# Tuning a nanobody against addiction module killer protein

The target is addiction module killer protein: MVVTFEKEYLRDLYEKGISPDKKHRFQPEIIKNYIRRIKTLEEADEIEDLFSINSLNYEILTGDKQGISSIRVNNQYRIEFTVTHQESEPVITVCNILELSNHYK

The starting nanobody, numbered sequentially rather than by an antibody scheme: QVQLQESGGGLVQAGGSLRLSCAASGSVSSIYFLGWYRQAPGKEREFVAAISRSGKTFYRDSVKGRFTISRDNAKNTVYLQMNSLKPEDTAVYYCAAMMYLRGLLIAYWGQGTQVTVSS

A model of the two together, with the target as the first chain:
Amino acid sequence: MVVTFEKEYLRDLYEKGISPDKKHRFQPEIIKNYIRRIKTLEEADEIEDLFSINSLNYEILTGDKQGISSIRVNNQYRIEFTVTHQESEPVITVCNILELSNHYK
Amino acid sequence: QVQLQESGGGLVQAGGSLRLSCAASGSVSSIYFLGWYRQAPGKEREFVAAISRSGKTFYRDSVKGRFTISRDNAKNTVYLQMNSLKPEDTAVYYCAAMMYLRGLLIAYWGQGTQVTVSS
Repeated sequence: MVVTFEKEYLRDLYEKGISPDKKHRFQPEIIKNYIRRIKTLEEADEIEDLFSINSLNYEILTGDKQGISSIRVNNQYRIEFTVTHQESEPVITVCNILELSNHYK
Repeated sequence: QVQLQESGGGLVQAGGSLRLSCAASGSVSSIYFLGWYRQAPGKEREFVAAISRSGKTFYRDSVKGRFTISRDNAKNTVYLQMNSLKPEDTAVYYCAAMMYLRGLLIAYWGQGTQVTVSS
């Protein structure tokens, strides 16, 4: 699937392995897992492929976050993203990464 | 809009069985996936099982071989047959319907049904 990034720090984490933004500093293990999860989204052909990867615990959120999809990084962090699908010419599914979120915030 | 109604929850002994049902109503022709999630007290909601429009099934590893998801398209109903139940299966079980609305993947959720497995 195609992956895009809503915020510069999300792209920097994936491409550079670090974020210069002081508000978005993460432990190295979190960054490693984030990068692995983004690669999993890129390599997946369809959104349903994510169900087969139980460690992701893929779900679509509710309430204030309706239409936001989530996959787990660990017990504390998740990746929040939107999934959009274009059904005609060419058929494309885009995961737009919104946040690397701490569940306890 | 889609409305989901779960049923079939209850109290059962460990090793027992339950069958959950989820009836979908409203704009049901647009549903891509029907699935089950569960949430135990103090825990995050977790994926249990899903079934695609084409009938492909997906399971959490801890329920594989014990739980079976199935779908009756004529009734717009999904079932979760739960066998060999364990105390750790105790949770509120939620039905979810996933669909694209104007290209965006969204979900509708049921109110939940309680499953309690006594030791």

All structures and outcomes here are computed predictions, with no experimental test behind them.

## CDR1 and the tip of CDR3

What do the nanobody replacements Y32D/F33S/I106V do? F33 rests on target E48 and F51, I106 grazes target I60 and G67, and Y32 has no steady partner. The variant is predicted to improve binding greatly and becomes the working design. S33 only brushes E48, while nanobody E44 gains a salt bridge to target R78, and Y100 a hydrogen bond to target H85. Less bulk at 33 may let the nanobody settle better, despite D32 approaching the like-charged E48, but no replacement is tested alone.

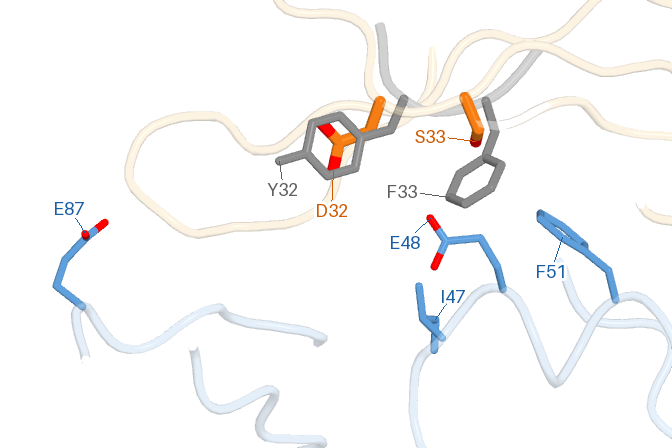
F33S and Y32D near target E48 and F51, with old side chains gray, new ones orange and target residues blue. In every panel, a dashed line is a polar contact in that particular model; the text follows the consensus of the predictions, so the two can differ.

How does Y100L/G103L/L104P fare? Y100 lies across target V83, T84 and H85, G103 pairs backbones with H85, and L104 touches target T82. The variant underperforms badly in silico. No reliable pose emerges, though losing glycine's flexibility and adding a rigid proline could distort the loop.

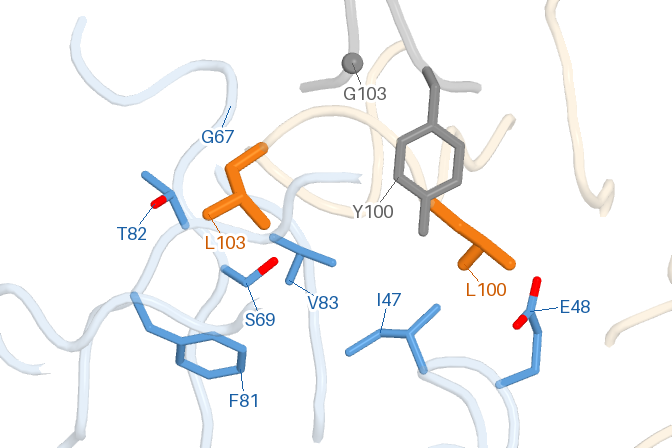
Y100L and G103L laid onto the earlier design's pose, near target T82 and V83.

What about Y59K/Y100F/Y108W? Y100 hydrogen-bonds to target H85, Y108 skims target Q66, and Y59 has no lasting contact. This set is expected to reduce affinity. F100 keeps the packing but not the hydrogen bond, and nanobody D61 lets go of target N54. That looser framework grip may contribute.

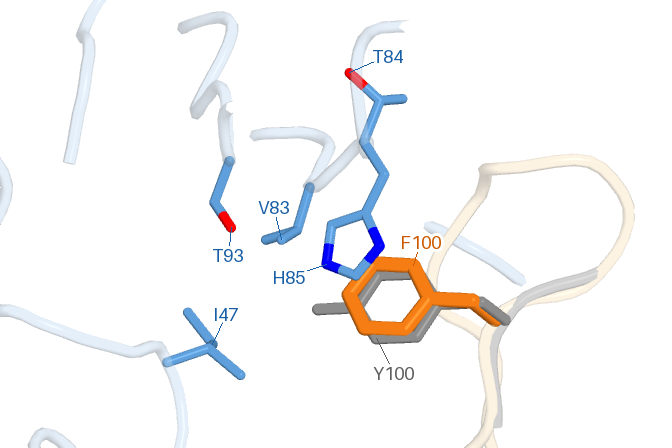
Y100F beside target V83, T84 and H85.

What follows from S33D/M98I/Y100D? S33 brushes target E48, M98 sits on target F51 and I60, and Y100 covers the target's V83–H85 stretch. The modelled interaction gets much weaker. I98 keeps both partners, but D100 retains only a hydrogen bond to H85, and D33 presses against E48. Lost ring packing and repulsion between acids are plausible causes.

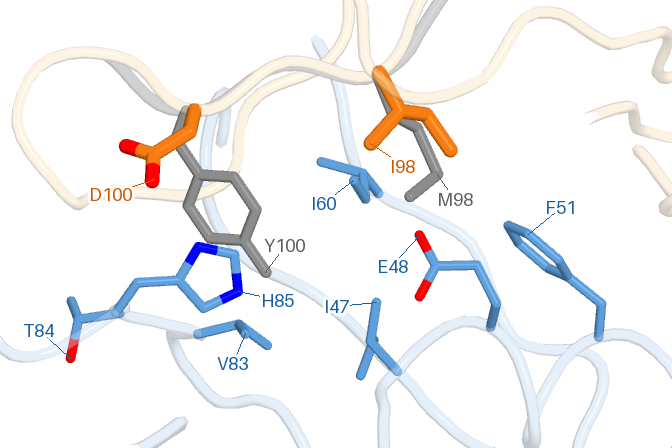
Y100D and M98I with target F51, I60 and H85.

And D32S/S33I/S52T? D32 and S33 lie near target E48, while nanobody S52 has no regular partner. A large drop in affinity is expected. T52 grazes E48 and I33 leans on E48 and F51, while nanobody E44 and D61 lose their holds on target R78 and N54. I33 echoes the original phenylalanine, suggesting that bulk here costs contacts elsewhere.

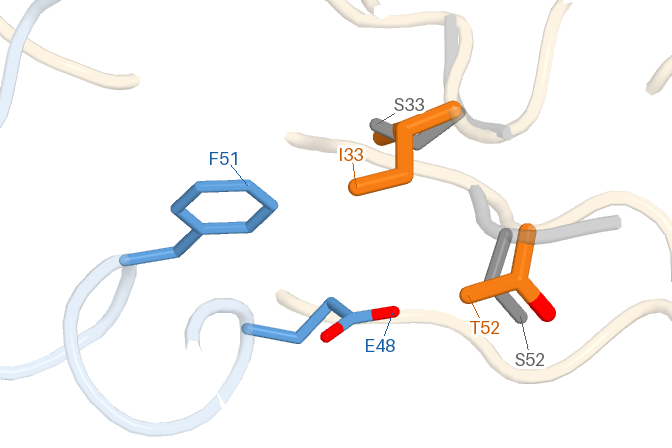
S33I and S52T next to target E48 and F51.

## CDR2 and the target's strands

Where does F58Y/L104H/A107L lead? F58 spans target E48 and F51, L104 meets target T82, and A107 meets target I60. The set is predicted to impair binding severely. The new tyrosine hydrogen-bonds to target E46 but leaves F51, H104 moves to target T84, and L107 stays on I60. Nanobody Y37 and E44 also lose contacts, so the framework may sit less well.

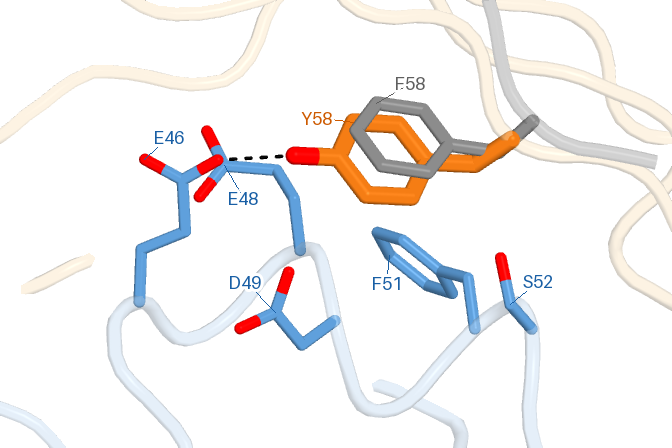
F58Y among target E46, E48 and F51.

What happens with L34N/S54K/Y100W? Of the three, only Y100 steadily touches the target, along V83–H85. The variant outperforms the working design in silico and takes its place. W100 covers the same stretch without tyrosine's hydrogen bond, and N34 and K54 find no partner. Nanobody F47 and W109 gain hydrogen bonds to target N57 and I60, and V106 settles on target G67. The broader ring may suit this strand, though indirect effects of the other replacements remain possible.

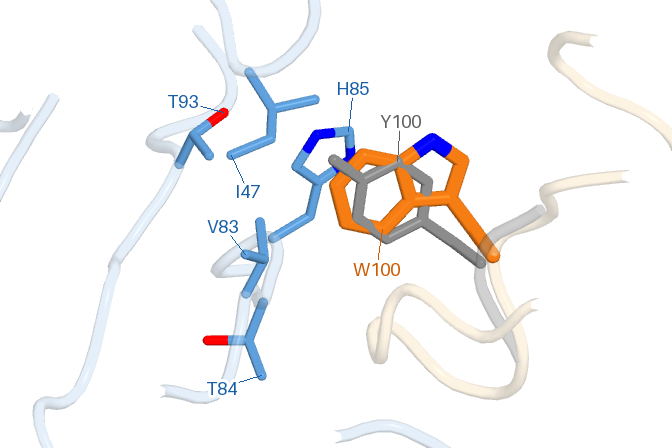
Y100W beside target V83, T84 and H85.

How does F58L/W100R/G103S compare? F58 covers target E48 and F51, W100 covers V83–H85, and G103 bonds to the H85 backbone. The modelled interaction weakens sharply. S103 preserves that bond, but L58 keeps only E48 and R100 only H85. Removing two aromatic side chains probably sacrifices too much packing.

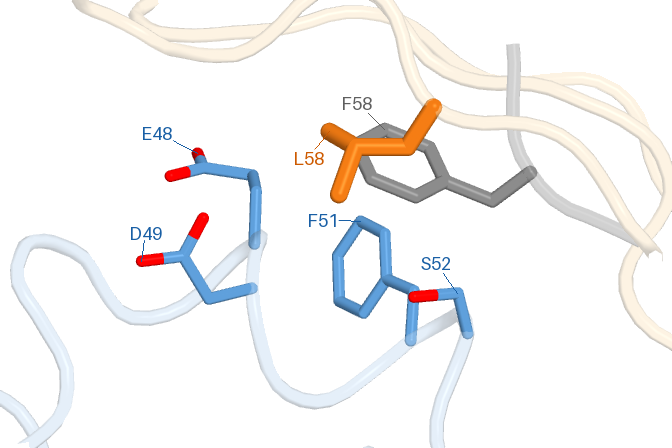
F58L near target E48, F51 and S52.

What does F58D/L105H/Y108V bring? F58 lies on target E48 and F51, L105 nestles among target I47, I60 and V83, and Y108 skims target Q66. Affinity is expected to fall steeply. H105 keeps those neighbours and hydrogen-bonds to target Y58, D58 shifts to target F51 and S52, and V108 loses touch. One new bond may not repay putting a polar ring in a greasy pocket and an acid near an acidic patch.

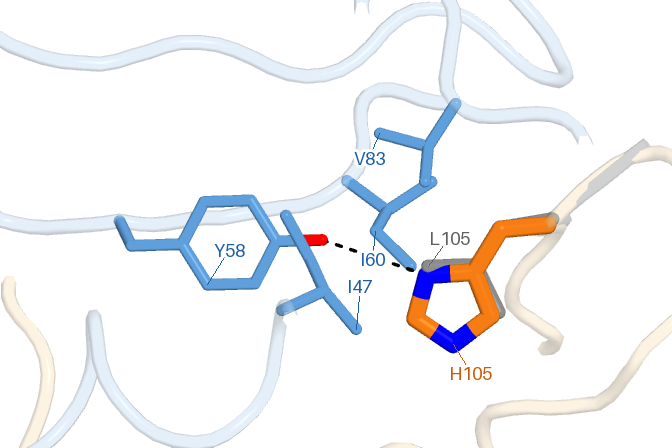
L105H among target I47, Y58, I60 and V83.

What of F58N/G103Y/L105I? These positions contact the target's E48 and F51, its H85 backbone and its I47/I60/V83 pocket, respectively. In silico, the variant underperforms by a wide margin. It has no dependable pose, so contacts cannot explain the result.

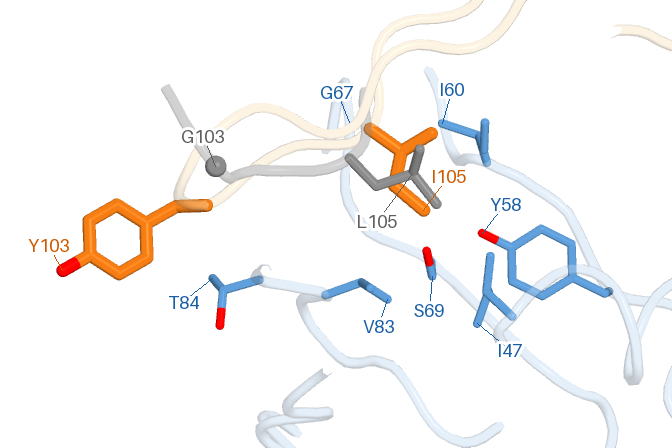
L105I and G103Y with target I47, I60 and V83.

## The rim and the E48 patch

What is the effect of S52T/R53K/R102E? Nanobody S52 grazes target E48, and neither arginine has a steady partner. Predicted binding is essentially unchanged, and the working design stays. T52 sits more fully on E48, while K53 and E102 remain free, which may be why even a charge reversal is tolerated.

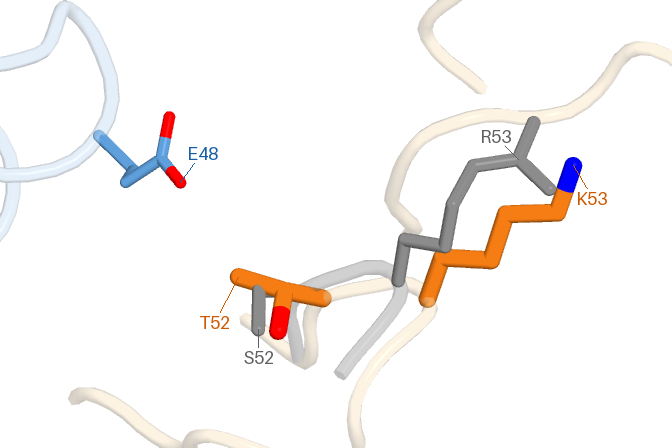
S52T and R53K with target E48.

What comes of W100N/L104S/A107L? W100 and L104 lie along the target's T82–H85 strand, while A107 touches target I60 and bonds through its backbone to target Q66. The modelled interaction becomes far weaker. The nanobody cannot be placed with confidence, but two small polar side chains probably cover the strand less well than tryptophan and leucine.

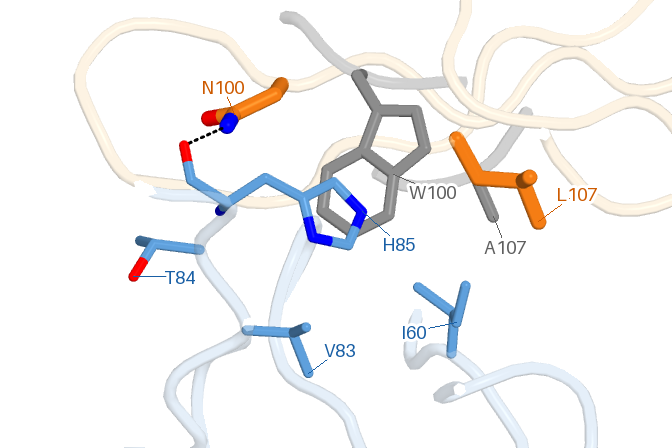
W100N and A107L with target I60, V83, T84 and H85.

How about F58R/Y59S/G103Q? F58 rests on target E48 and F51, Y59 brushes target N54, and G103 pairs with target H85. The combination is predicted to impair binding heavily. R58 forms salt bridges with target E46 and D49, and Q103 adds a hydrogen bond to target E87. However, R58 leaves F51, and the bonds from nanobody F47 and D61 to target N57 and N54 disappear. The new polar contacts apparently cannot cover those losses.

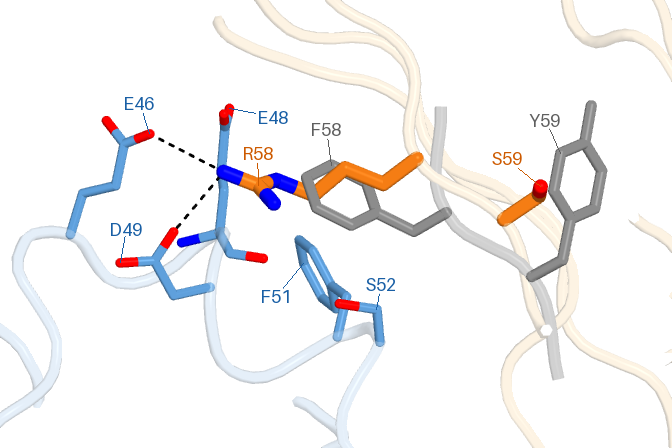
F58R and Y59S near target E46, E48, D49 and F51.

What does S52E/W100T/V106N change? Nanobody S52 lightly touches target E48, W100 spans target V83–H85, and V106 sits against target G67. These replacements are expected to reduce affinity substantially. N106 hydrogen-bonds to target Q66 and G67, but T100 reaches only H85, and E52 comes close to the acidic target E46. Reduced strand coverage and charge repulsion may outweigh the added bonds.

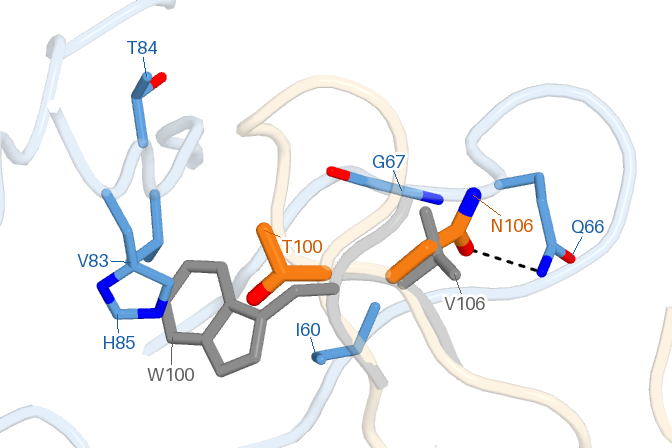
V106N and W100T with target Q66, G67 and H85.

## Around target I60 and F51

How does F58H/L104D/L105V perform? F58 contacts target E48 and F51, L104 rests on target T82, and L105 fills the target's I47/I60/V83 pocket while pairing backbones with V83. The variant falls far behind the working design in silico. The pose shifts: H58 trades F51 for target E46 and D49, D104 has no steady partner, and V105 loses I47 and V83, backbone bond included. Valine may be too short to anchor the loop, though all three replacements give up packing.

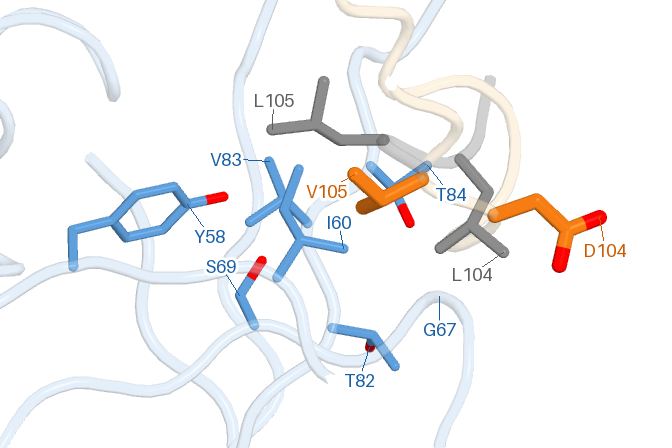
L105V and L104D near target I60, G67, T82 and V83.

And F58L/G103V/L104V? F58 lies on target E48 and F51, while G103 and L104 hold target H85 and T82. Predicted binding is much weaker. V103 keeps its backbone bond, but L58 again misses F51, V104 leaves T82, and several framework contacts drop away. Hydrophobic character alone seems insufficient without the matching size and shape.

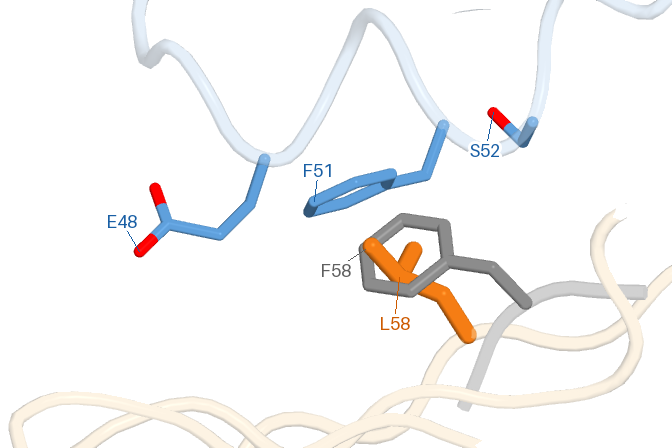
F58L beside target E48, F51 and S52.

Where does L105I/V106M/A107Y land? L105 occupies the pocket beside target I60, V106 touches target G67, and A107 meets target I60 and Q66. A major loss of affinity is expected. With no trustworthy pose the cause is uncertain, but a differently branched side chain and two larger ones could crowd this closely fitted segment.

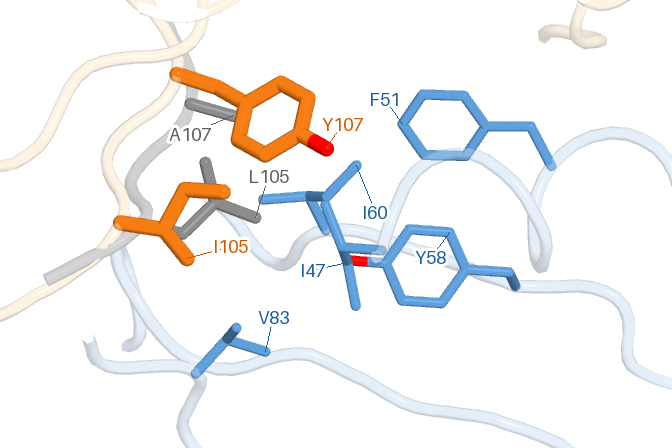
L105I and A107Y with target I47, F51, I60 and V83.

What happens with M98I/A107N/Y108Q? M98 bridges target F51 and I60, A107 also touches I60, and Y108 just reaches target Q66. The modelled interaction gets considerably weaker. No clear binding arrangement is found, so there are no new contacts to read. A shorter side chain at 98 and a polar one at 107 might suit the nonpolar I60 surface poorly.

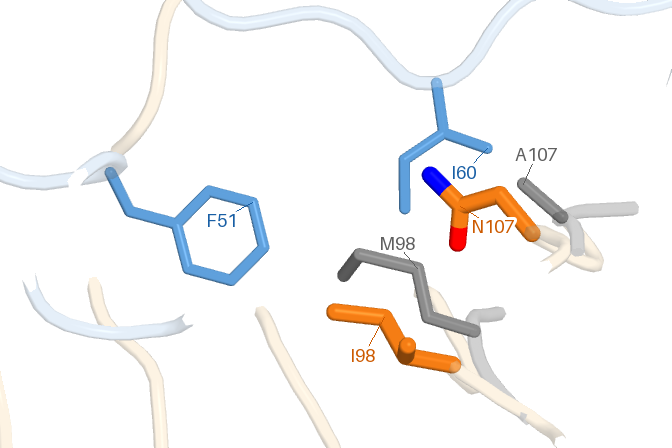
M98I and A107N next to target F51 and I60.

What does A50W/S52R/M98Y do? A50 touches target F51, nanobody S52 grazes target E48, and M98 lies on target F51 and I60. The variant is predicted to impair binding. W50 stays on F51, R52 forms a salt bridge with target E46, and Y98 hydrogen-bonds to the I60 backbone but exchanges F51 for target Y58. Altered packing around F51 may offset the gains, though the contacts do not settle it.

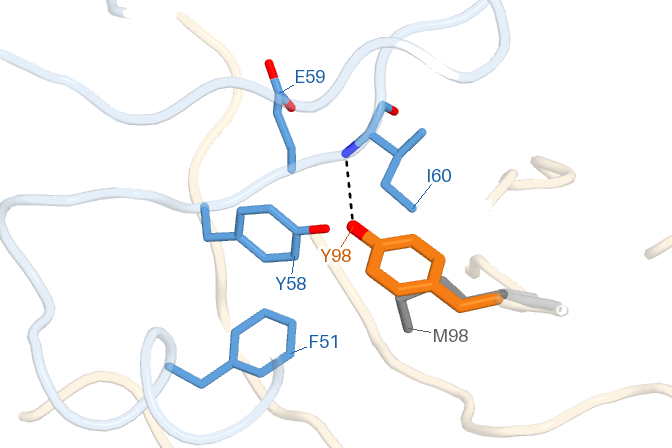
M98Y among target F51, Y58, E59 and I60.

## The whole interface

The best design overall carries Y32D/F33S/L34N/S54K/Y100W/I106V. It far outperforms the starting nanobody in silico, and its interface is predicted with confidence.

Its sequence is: QVQLQESGGGLVQAGGSLRLSCAASGSVSSIDSNGWYRQAPGKEREFVAAISRKGKTFYRDSVKGRFTISRDNAKNTVYLQMNSLKPEDTAVYYCAAMMWLRGLLVAYWGQGTQVTVSS

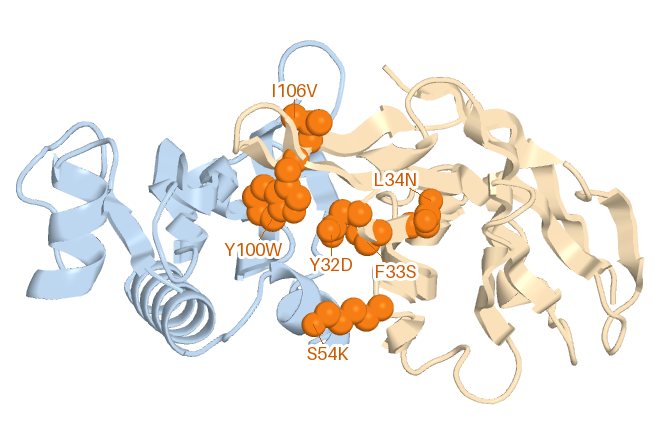
The final complex, with the target pale blue, the nanobody pale orange and the side chains that differ from the start as orange spheres.

Because replacements always come in threes, preferences at single positions are inferences. The predictions favor a CDR3 that lies along the target's T82–H85 strand, with G103 and L105 making backbone bonds to H85 and V83. They favor a broad aromatic side chain at 100, leucines at 104 and 105, and a small alanine at 107 against target I60. Around target F51, the preferred nanobody residues are F58, M98 and A50, with a small serine at 33. The framework carries part of the interface too: nanobody Y37, E44, R45, F47 and D61 hold the target's N54, N57–E59, R72 and R78.

The predictions argue against bulk at 33 or 107, small polar residues at 100 or 104, and further acids facing target E46 and E48. Every variant that replaces F58, G103, L104, L105 or A107 is predicted to bind far more weakly, even when it adds hydrogen bonds or salt bridges. On this target, the models favor keeping well-fitted hydrophobic packing over trading it for new polar contacts.